User: A loop phenylalanine, flanked by glycine and proline, marks this site on the Ubiquitin 3 binding protein But2 C-terminal domain-containing protein from Sordariomycetidae. The binder is a 66-residue minibinder.

Target: MQFTTIVLSVLSAAAAVSAAPAQQQKRACEVKYPNALGFPINFHISKDATSNVPNDISFTIPANARGPCSLVYQFPVGTPITTTGNPALNIKALDGPATGSIVGTATFVADGQLHTINSFACRTTMGFELSIAGEAGSVNFSEVQGTGLWMTYNC

Starting binder: QQPRMRYDIDPDATPGQLLRVARRQARRYRRRYRRARRRGDRRLARQLRQFLRWTRQAMRQLRALQ

The predicted pose of the binder on its target:
Amino acid sequence: MQFTTIVLSVLSAAAAVSAAPAQQQKRACEVKYPNALGFPINFHISKDATSNVPNDISFTIPANARGPCSLVYQFPVGTPITTTGNPALNIKALDGPATGSIVGTATFVADGQLHTINSFACRTTMGFELSIAGEAGSVNFSEVQGTGLWMTYNC
Amino acid sequence: QQPRMRYDIDPDATPGQLLRVARRQARRYRRRYRRARRRGDRRLARQLRQFLRWTRQAMRQLRALQ
């Protein structure tokens, strides 16, 4: 009696994980600069044992804007940012469905890179409060077009 | 504790337009500072001096962008 050896062929399903590259899209995100600040062009955000000084920023977004509306920041290399203590910031929504909630955090650095804090459904008024997240610290910088915070939409 | 400070700005303002806003704000802070000094309000005077310094710093930065 001969025993027939059956060789089981293991079917290698090579799952070609085709990471189809994201379609390269020509996008021109629209940009909205602030229409209200705590100072004319400056932020002076501080907190210590006896005081808490937040600063506000606000944007008017076109009624026909397509979402998401993203809050972003960018500080060119060499941009002055003066800090003391812990400079980490909480960003609180001042309007919309998340009013009173922390909707993001940031630590500003002059690295020349665009950073996204968060994205939202677009609203005609979008207001935020920046405050020191920790027990003590300060953050001071200038807000001008191309330096600081803005919103993007229609991406 | 200061109430929130808010300034309406034109989001399309040029550095020159923002410089005019900052100049007006500097004049306001200087007047309030002098009043606080005359009244002997040292804490308010110190705060207003700091606000004036920050506004003048902003003016220098805006001049450099023109």

How is each mutant judged?

Reply: Against the incumbent, the best design so far, on which it is built. All structures and outcomes here are computed predictions, not laboratory measurements.

User: Does the binder replacement p.Leu18Asn improve or worsen binding?

Reply: It worsens predicted binding. Leu18, in the binder's first helix, rests against target Ile41. The mutant cannot be placed reliably, so lost hydrophobic contact is only a possible cause.

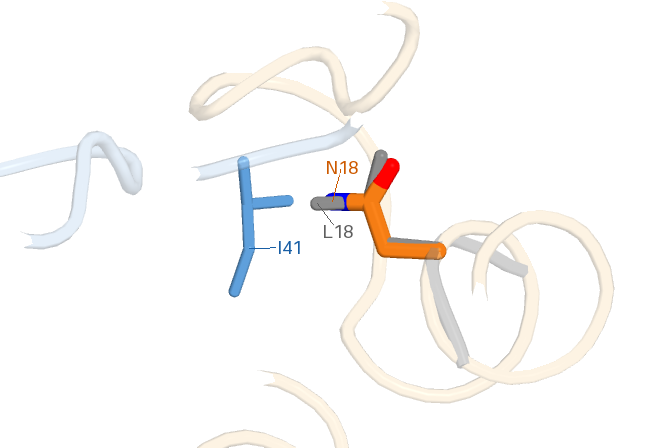
The p.Leu18Asn replacement beside target Ile41, with the old side chain gray, the new orange and the target blue. The close-ups each come from a single predicted structure, whose polar contacts are dashed; the text counts only contacts that most of the models share.

User: Does p.Arg6Gly bind more tightly than the incumbent?

Reply: No, modelled binding is weaker. Arg6, in the binder's N-terminal loop, lies against target Ala36. Glycine may loosen that loop, though no dependable pose emerges.

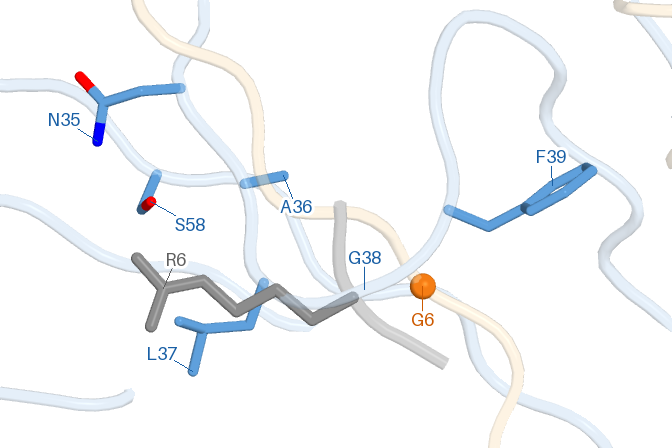
The p.Arg6Gly replacement near target Ala36, Leu37 and Gly38.

User: Does p.Arg6Phe+p.Trp54Gly damage the interface?

Reply: Yes, binding is expected to suffer. In the incumbent, Arg6 meets target Ala36, and Trp54 in the second helix meets target His44. The mutant's placement is uncertain, and neither replacement can be singled out.

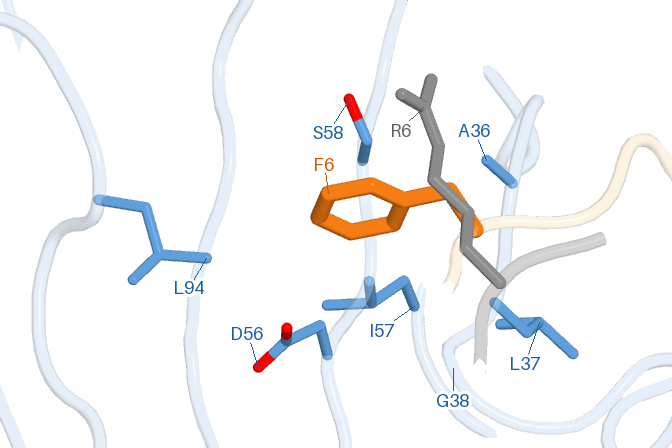
The p.Arg6Phe replacement near target Ala36 and Asp56.

User: Is the binder worse after p.Gln1Leu?

Reply: No, it is predicted to bind about the same, so the starting design stays. Its terminal Gln1 only grazes target Asn52, suggesting little to lose, although the mutant's pose is unreliable.

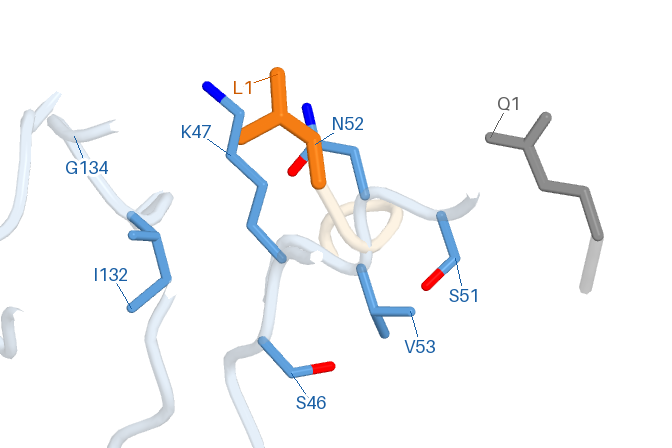
The p.Gln1Leu replacement near target Asn52 and Val53.

User: Is p.Ala58Asp stronger or weaker than the incumbent?

Reply: Much stronger in the prediction, and it becomes the incumbent. Ala58, in the binder's second helix, hardly reaches target Ile41 and Asn42. Aspartate fits against Asn42 and hydrogen-bonds to it and to target His44, so its carboxylate probably satisfies polar groups that a methyl cannot. Binder Phe51 also gains contact with target Val53, and binder Gln61 with Ile41.

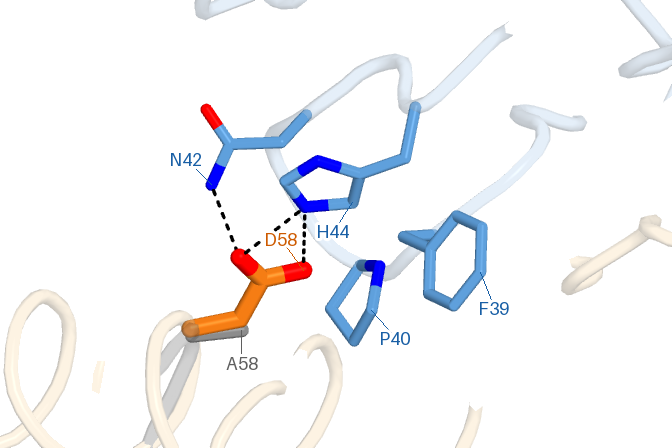
The p.Ala58Asp replacement near target Asn42 and His44.

User: On this background, would p.Arg6Gly mature affinity?

Reply: No, it erodes predicted affinity. Arginine's packing against target Ala36 gives way to glancing contact with target Leu37 and Gly38, suggesting that the side chain helps seat the loop.

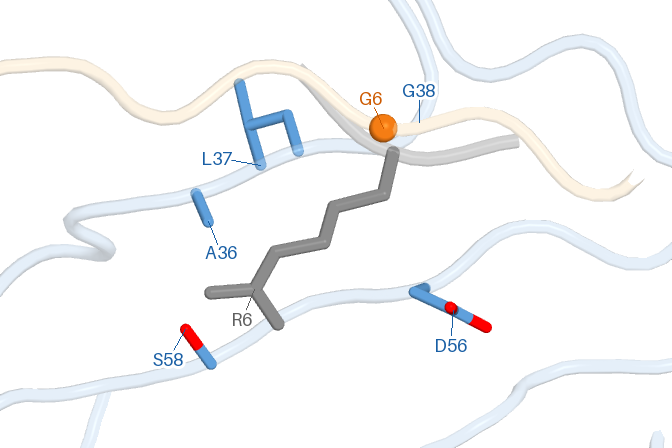
The p.Arg6Gly replacement near target Ala36, Leu37 and Gly38.

User: Does p.Ile9Val+p.Asp58Tyr improve or worsen binding?

Reply: It greatly worsens computed binding, leaving no trustworthy pose. Binder loop residue Ile9 pairs backbones with target Asn35 and touches target Leu37. Valine is shorter, while tyrosine may be too bulky for Asp58's place beside target Asn42 and His44. Either could contribute.

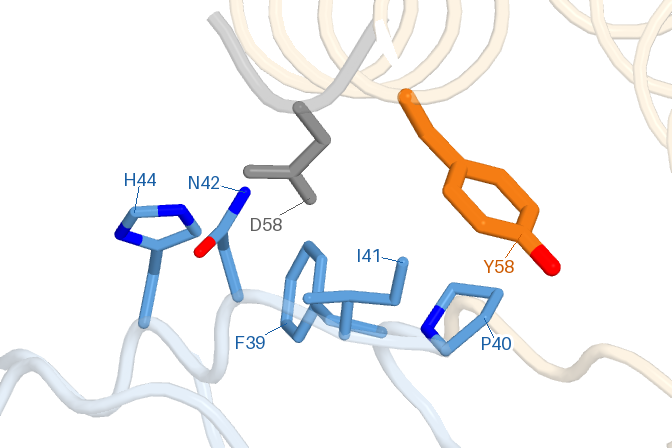
The p.Asp58Tyr replacement near target Asn42 and His44.

User: Does p.Phe51Glu bind more tightly?

Reply: No, predicted binding is far weaker. Phe51, in the binder's second helix, leans on target Val53, whereas glutamate just brushes target Phe39. A charge probably suits this hydrophobic patch poorly. Binder Arg4 also finds new contacts but loses its salt bridge to target Asp56.

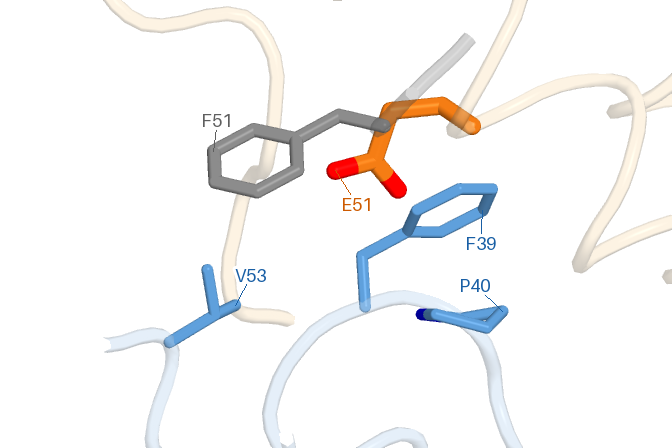
The p.Phe51Glu replacement near target Phe39 and Val53.

User: Does p.Gln61Glu damage the interface?

Reply: Yes, modelled binding suffers. Gln61, in the binder's second helix, touches target Ile41 and hydrogen-bonds to target Asn42 and Ser142. Glutamate keeps only the Asn42 bond, so it seems to fit less well in this background.

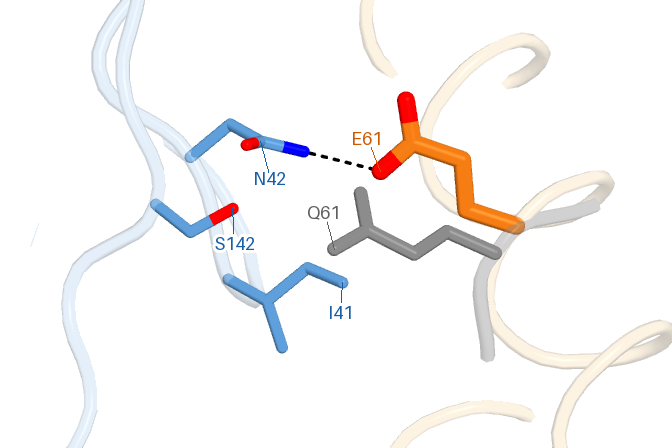
The p.Gln61Glu replacement near target Ile41, Asn42 and Ser142.

User: Is the binder worse after p.Ala22Lys?

Reply: Yes, it is predicted to bind far worse. Ala22, in the binder's first helix, skims target Pro40, while lysine skims target Ile41 and Asn42. Binder Asp58 loses its bond to Asn42, and binder Tyr7 leaves target Gly38 and Phe39. The long side chain may push the partners out of alignment.

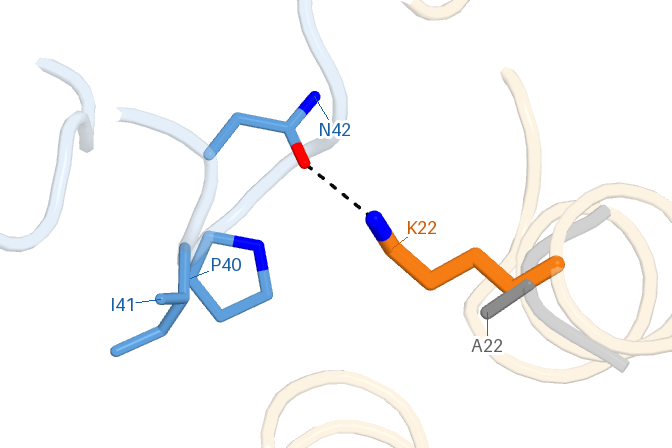
The p.Ala22Lys replacement near target Pro40, Ile41 and Asn42.

User: Is p.Met5Gln stronger or weaker?

Reply: Stronger, by prediction, and it joins Asp58 in the incumbent. Binder loop residue Met5 touches target Phe39 and pairs backbones with target Asp56. Glutamine preserves this, adds packing against target Gly38, Val53 and Asn55, and hydrogen-bonds to the Gly38 backbone. Its amide plausibly supplies an anchor that methionine lacks.

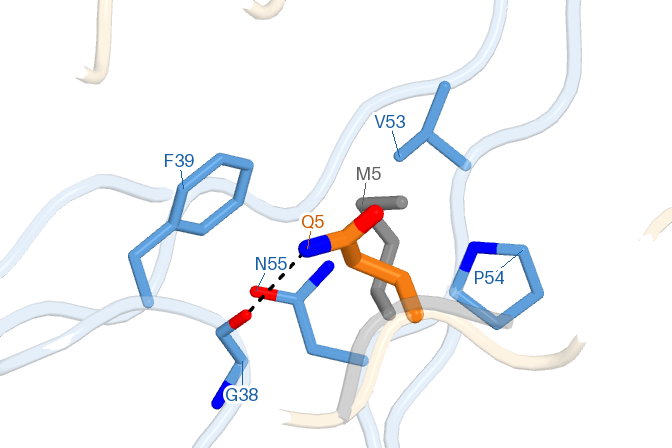
The p.Met5Gln replacement near target Gly38, Phe39, Val53 and Asn55.

User: Would p.Leu18Arg+p.Gln61Glu count as affinity maturation?

Reply: Yes, predicted affinity rises sharply, and both replacements carry forward. Binder Leu18 only grazes target Ile41 in the incumbent, while arginine reaches the backbone of target Pro40 with a hydrogen bond. Binder Glu61 now retains glutamine's contacts with target Ile41, Asn42 and Ser142, and binder Thr55 and Asp58 settle against Pro40. Since glutamate alone hurts in an earlier background, arginine may drive the gain or help accommodate the acid, but no mutant isolates it.

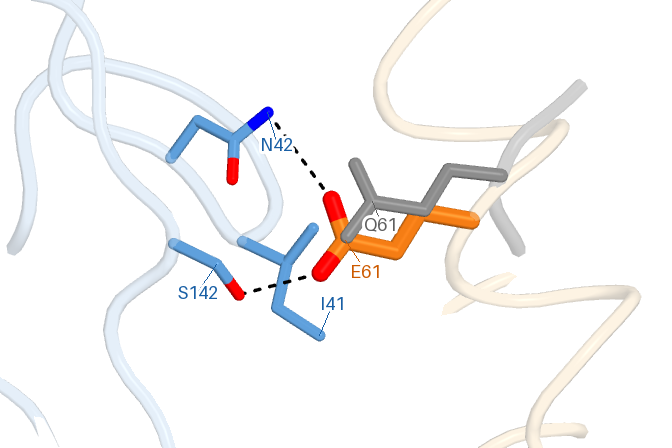
The p.Gln61Glu replacement near target Ile41, Asn42 and Ser142.

User: Does p.Arg4Tyr improve or worsen binding?

Reply: It worsens modelled binding. Binder loop residue Arg4 forms a salt bridge with target Asp56 and touches target Leu94. Tyrosine packs more widely, including against target Gly38 and Phe39, but binder Gln5 loses its packing there. That competition, perhaps with the lost charge, may be the cost.

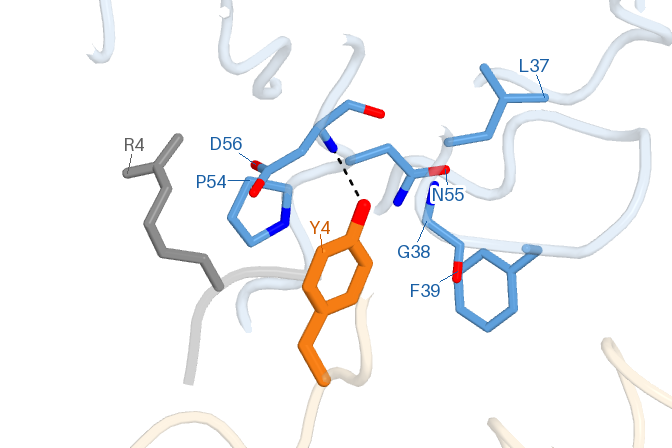
The p.Arg4Tyr replacement near target Gly38, Phe39 and Asp56.

User: Does p.Tyr7Trp+p.Leu62Trp bind more tightly?

Reply: No, computed binding is much weaker. In the binder's loop, Trp7 keeps tyrosine's contacts with target Leu37, Phe39 and Pro40. In its second helix, Trp62 keeps leucine's contact with target Ile41 and adds target Asn42 and Ser142. Yet binder Arg18 loses its Pro40 bond, so the combined bulk may shift the fit.

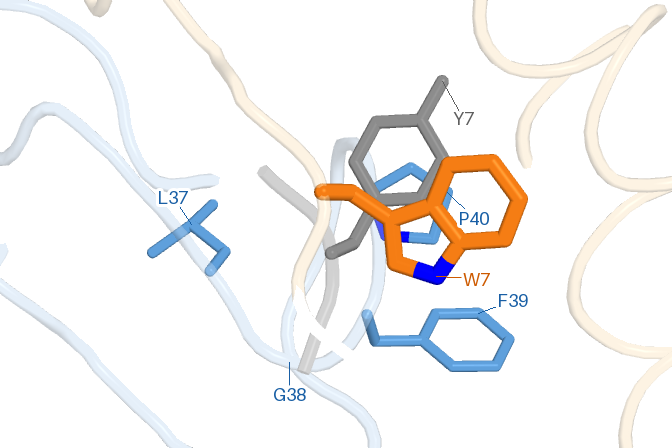
The p.Tyr7Trp replacement near target Leu37, Phe39 and Pro40.

User: Does p.Arg4Lys+p.Tyr7Ile damage the interface?

Reply: No, binding is expected to hold, and the incumbent stays. Binder Lys4 remains positive but loses the salt bridge to target Asp56. Binder Ile7 gives up target Pro40 while retaining target Phe39 and the backbone bond to target Leu37. Neither the bridge nor the aromatic ring appears essential.

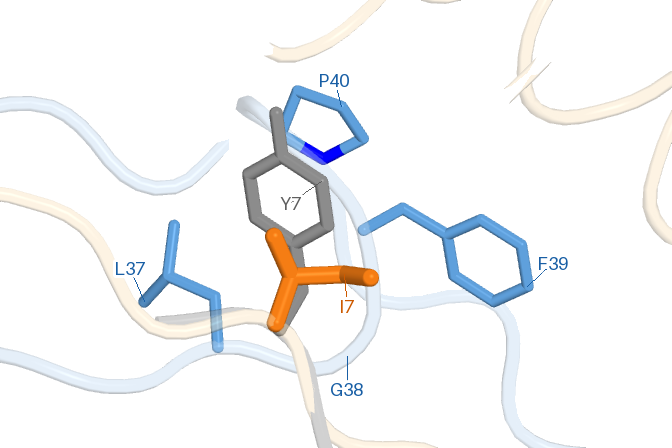
The p.Tyr7Ile replacement near target Leu37, Phe39 and Pro40.

User: Is the binder worse after p.Arg6Met+p.Phe51Met?

Reply: Yes, far worse in the prediction. Binder Met6 touches more of the target than arginine but brings no positive charge to target Asp56. Binder Met51 keeps target Phe39 and loses target Val53, while binder Gln5 loses packing against target Gly38 and Phe39. Either replacement could be responsible.

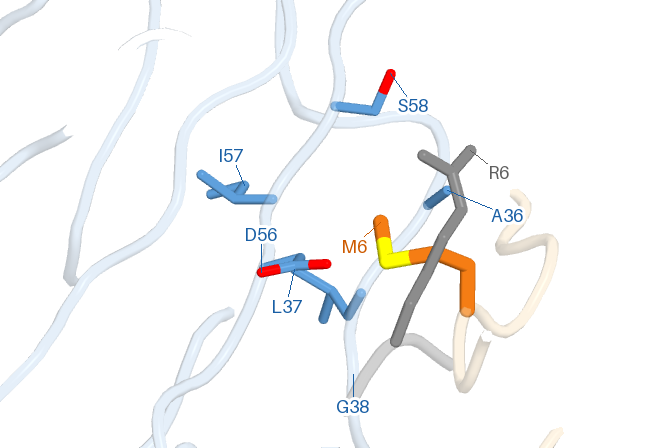
The p.Arg6Met replacement near target Ala36, Asp56 and Ser58.

User: Is p.Gln5Leu+p.Arg18Pro stronger or weaker?

Reply: Much weaker, as modelled, with no credible placement. These side chains cannot make the incumbent's hydrogen bonds to the backbone of target Gly38 and Pro40, and proline may distort the binder's first helix. Their effects cannot be separated.

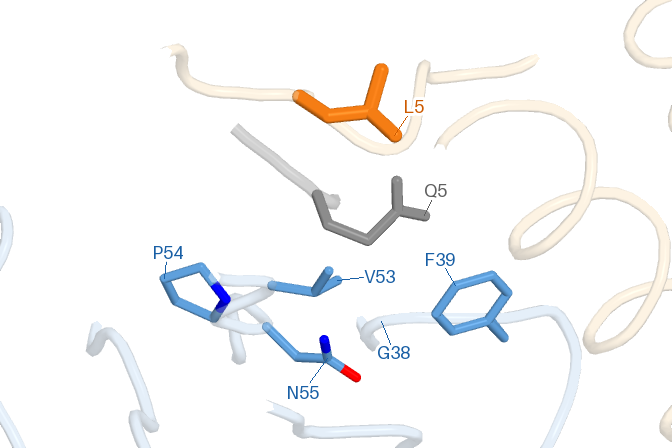
The p.Gln5Leu replacement near target Gly38 and Phe39.

User: Would p.Pro11Ser mature affinity?

Reply: No, predicted affinity falls. Binder loop residue Pro11 lightly meets target Pro34 and Asn35. Serine lies against target Tyr33 instead, and binder Thr55 leaves target Pro40. These contacts explain little, though proline's rigidity may matter.

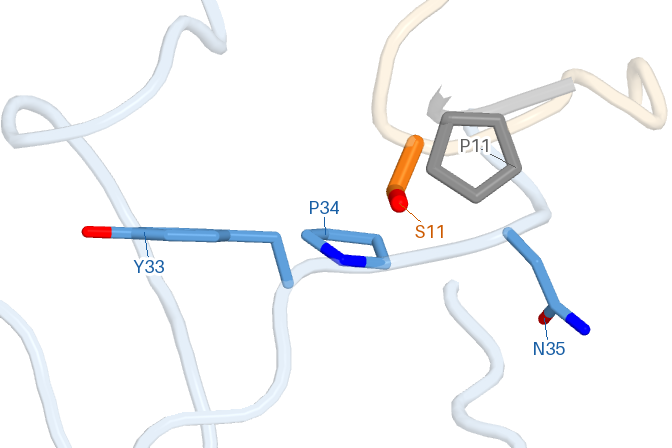
The p.Pro11Ser replacement near target Tyr33, Pro34 and Asn35.

User: Does p.Arg6Lys+p.Leu62Met improve or worsen binding?

Reply: Neither; the prediction looks neutral, and the incumbent stays. Binder Lys6 still meets target Ala36 and Asp56, and binder Met62 still meets target Ile41. Conserving charge and hydrophobicity, respectively, seems sufficient.

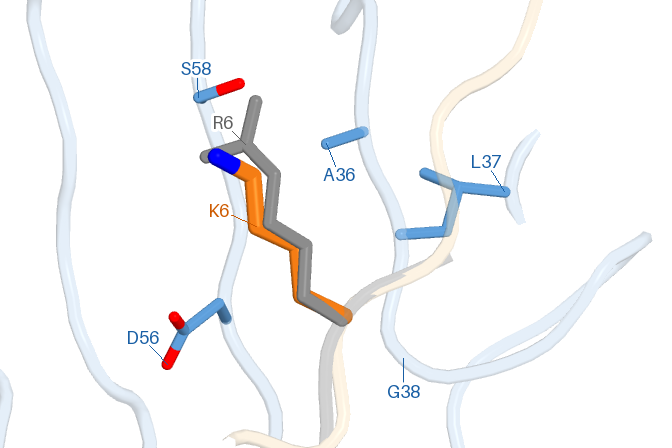
The p.Arg6Lys replacement near target Ala36 and Asp56.

User: Which design is best overall?

Reply: The one carrying p.Met5Gln+p.Leu18Arg+p.Ala58Asp+p.Gln61Glu, predicted to bind far better than the start, with a confidently modelled interface.

Final binder: QQPRQRYDIDPDATPGQRLRVARRQARRYRRRYRRARRRGDRRLARQLRQFLRWTRQDMRELRALQ

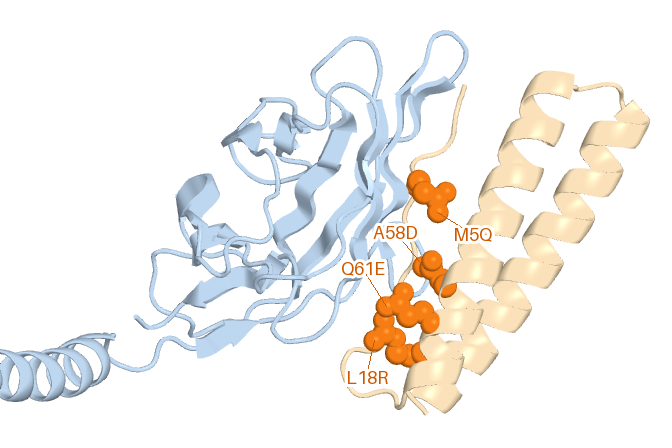
The final complex, with the target pale blue, the binder pale orange and side chains that differ from the start as orange spheres.

User: What does this target want from a binder?

Reply: The predictions favor a loop whose positions 5, 7 and 9 pair backbones with target Asp56, Leu37 and Asn35, respectively. In that loop they prefer glutamine at 5, proline at 11 and, apparently, positive side chains at 4 and 6. Position 7 accepts tyrosine or isoleucine against target Phe39.

On the binder's helices, they favor aspartate at 58 for target Asn42 and His44, the clearest single gain, and phenylalanine at 51 for target Phe39 and Val53. Binder Arg18 and Glu61 are favored together, reaching the target's Pro40 backbone, Asn42 and Ser142. Leucine or methionine at 62 covers target Ile41.

They disfavor glycine at 6, tyrosine at 4, asparagine at 18, lysine at 22, glutamate at 51, glutamate introduced alone at 61, and paired tryptophans at 7 and 62. A side chain that touches more of the target can still lower predicted affinity, probably by unseating its neighbors.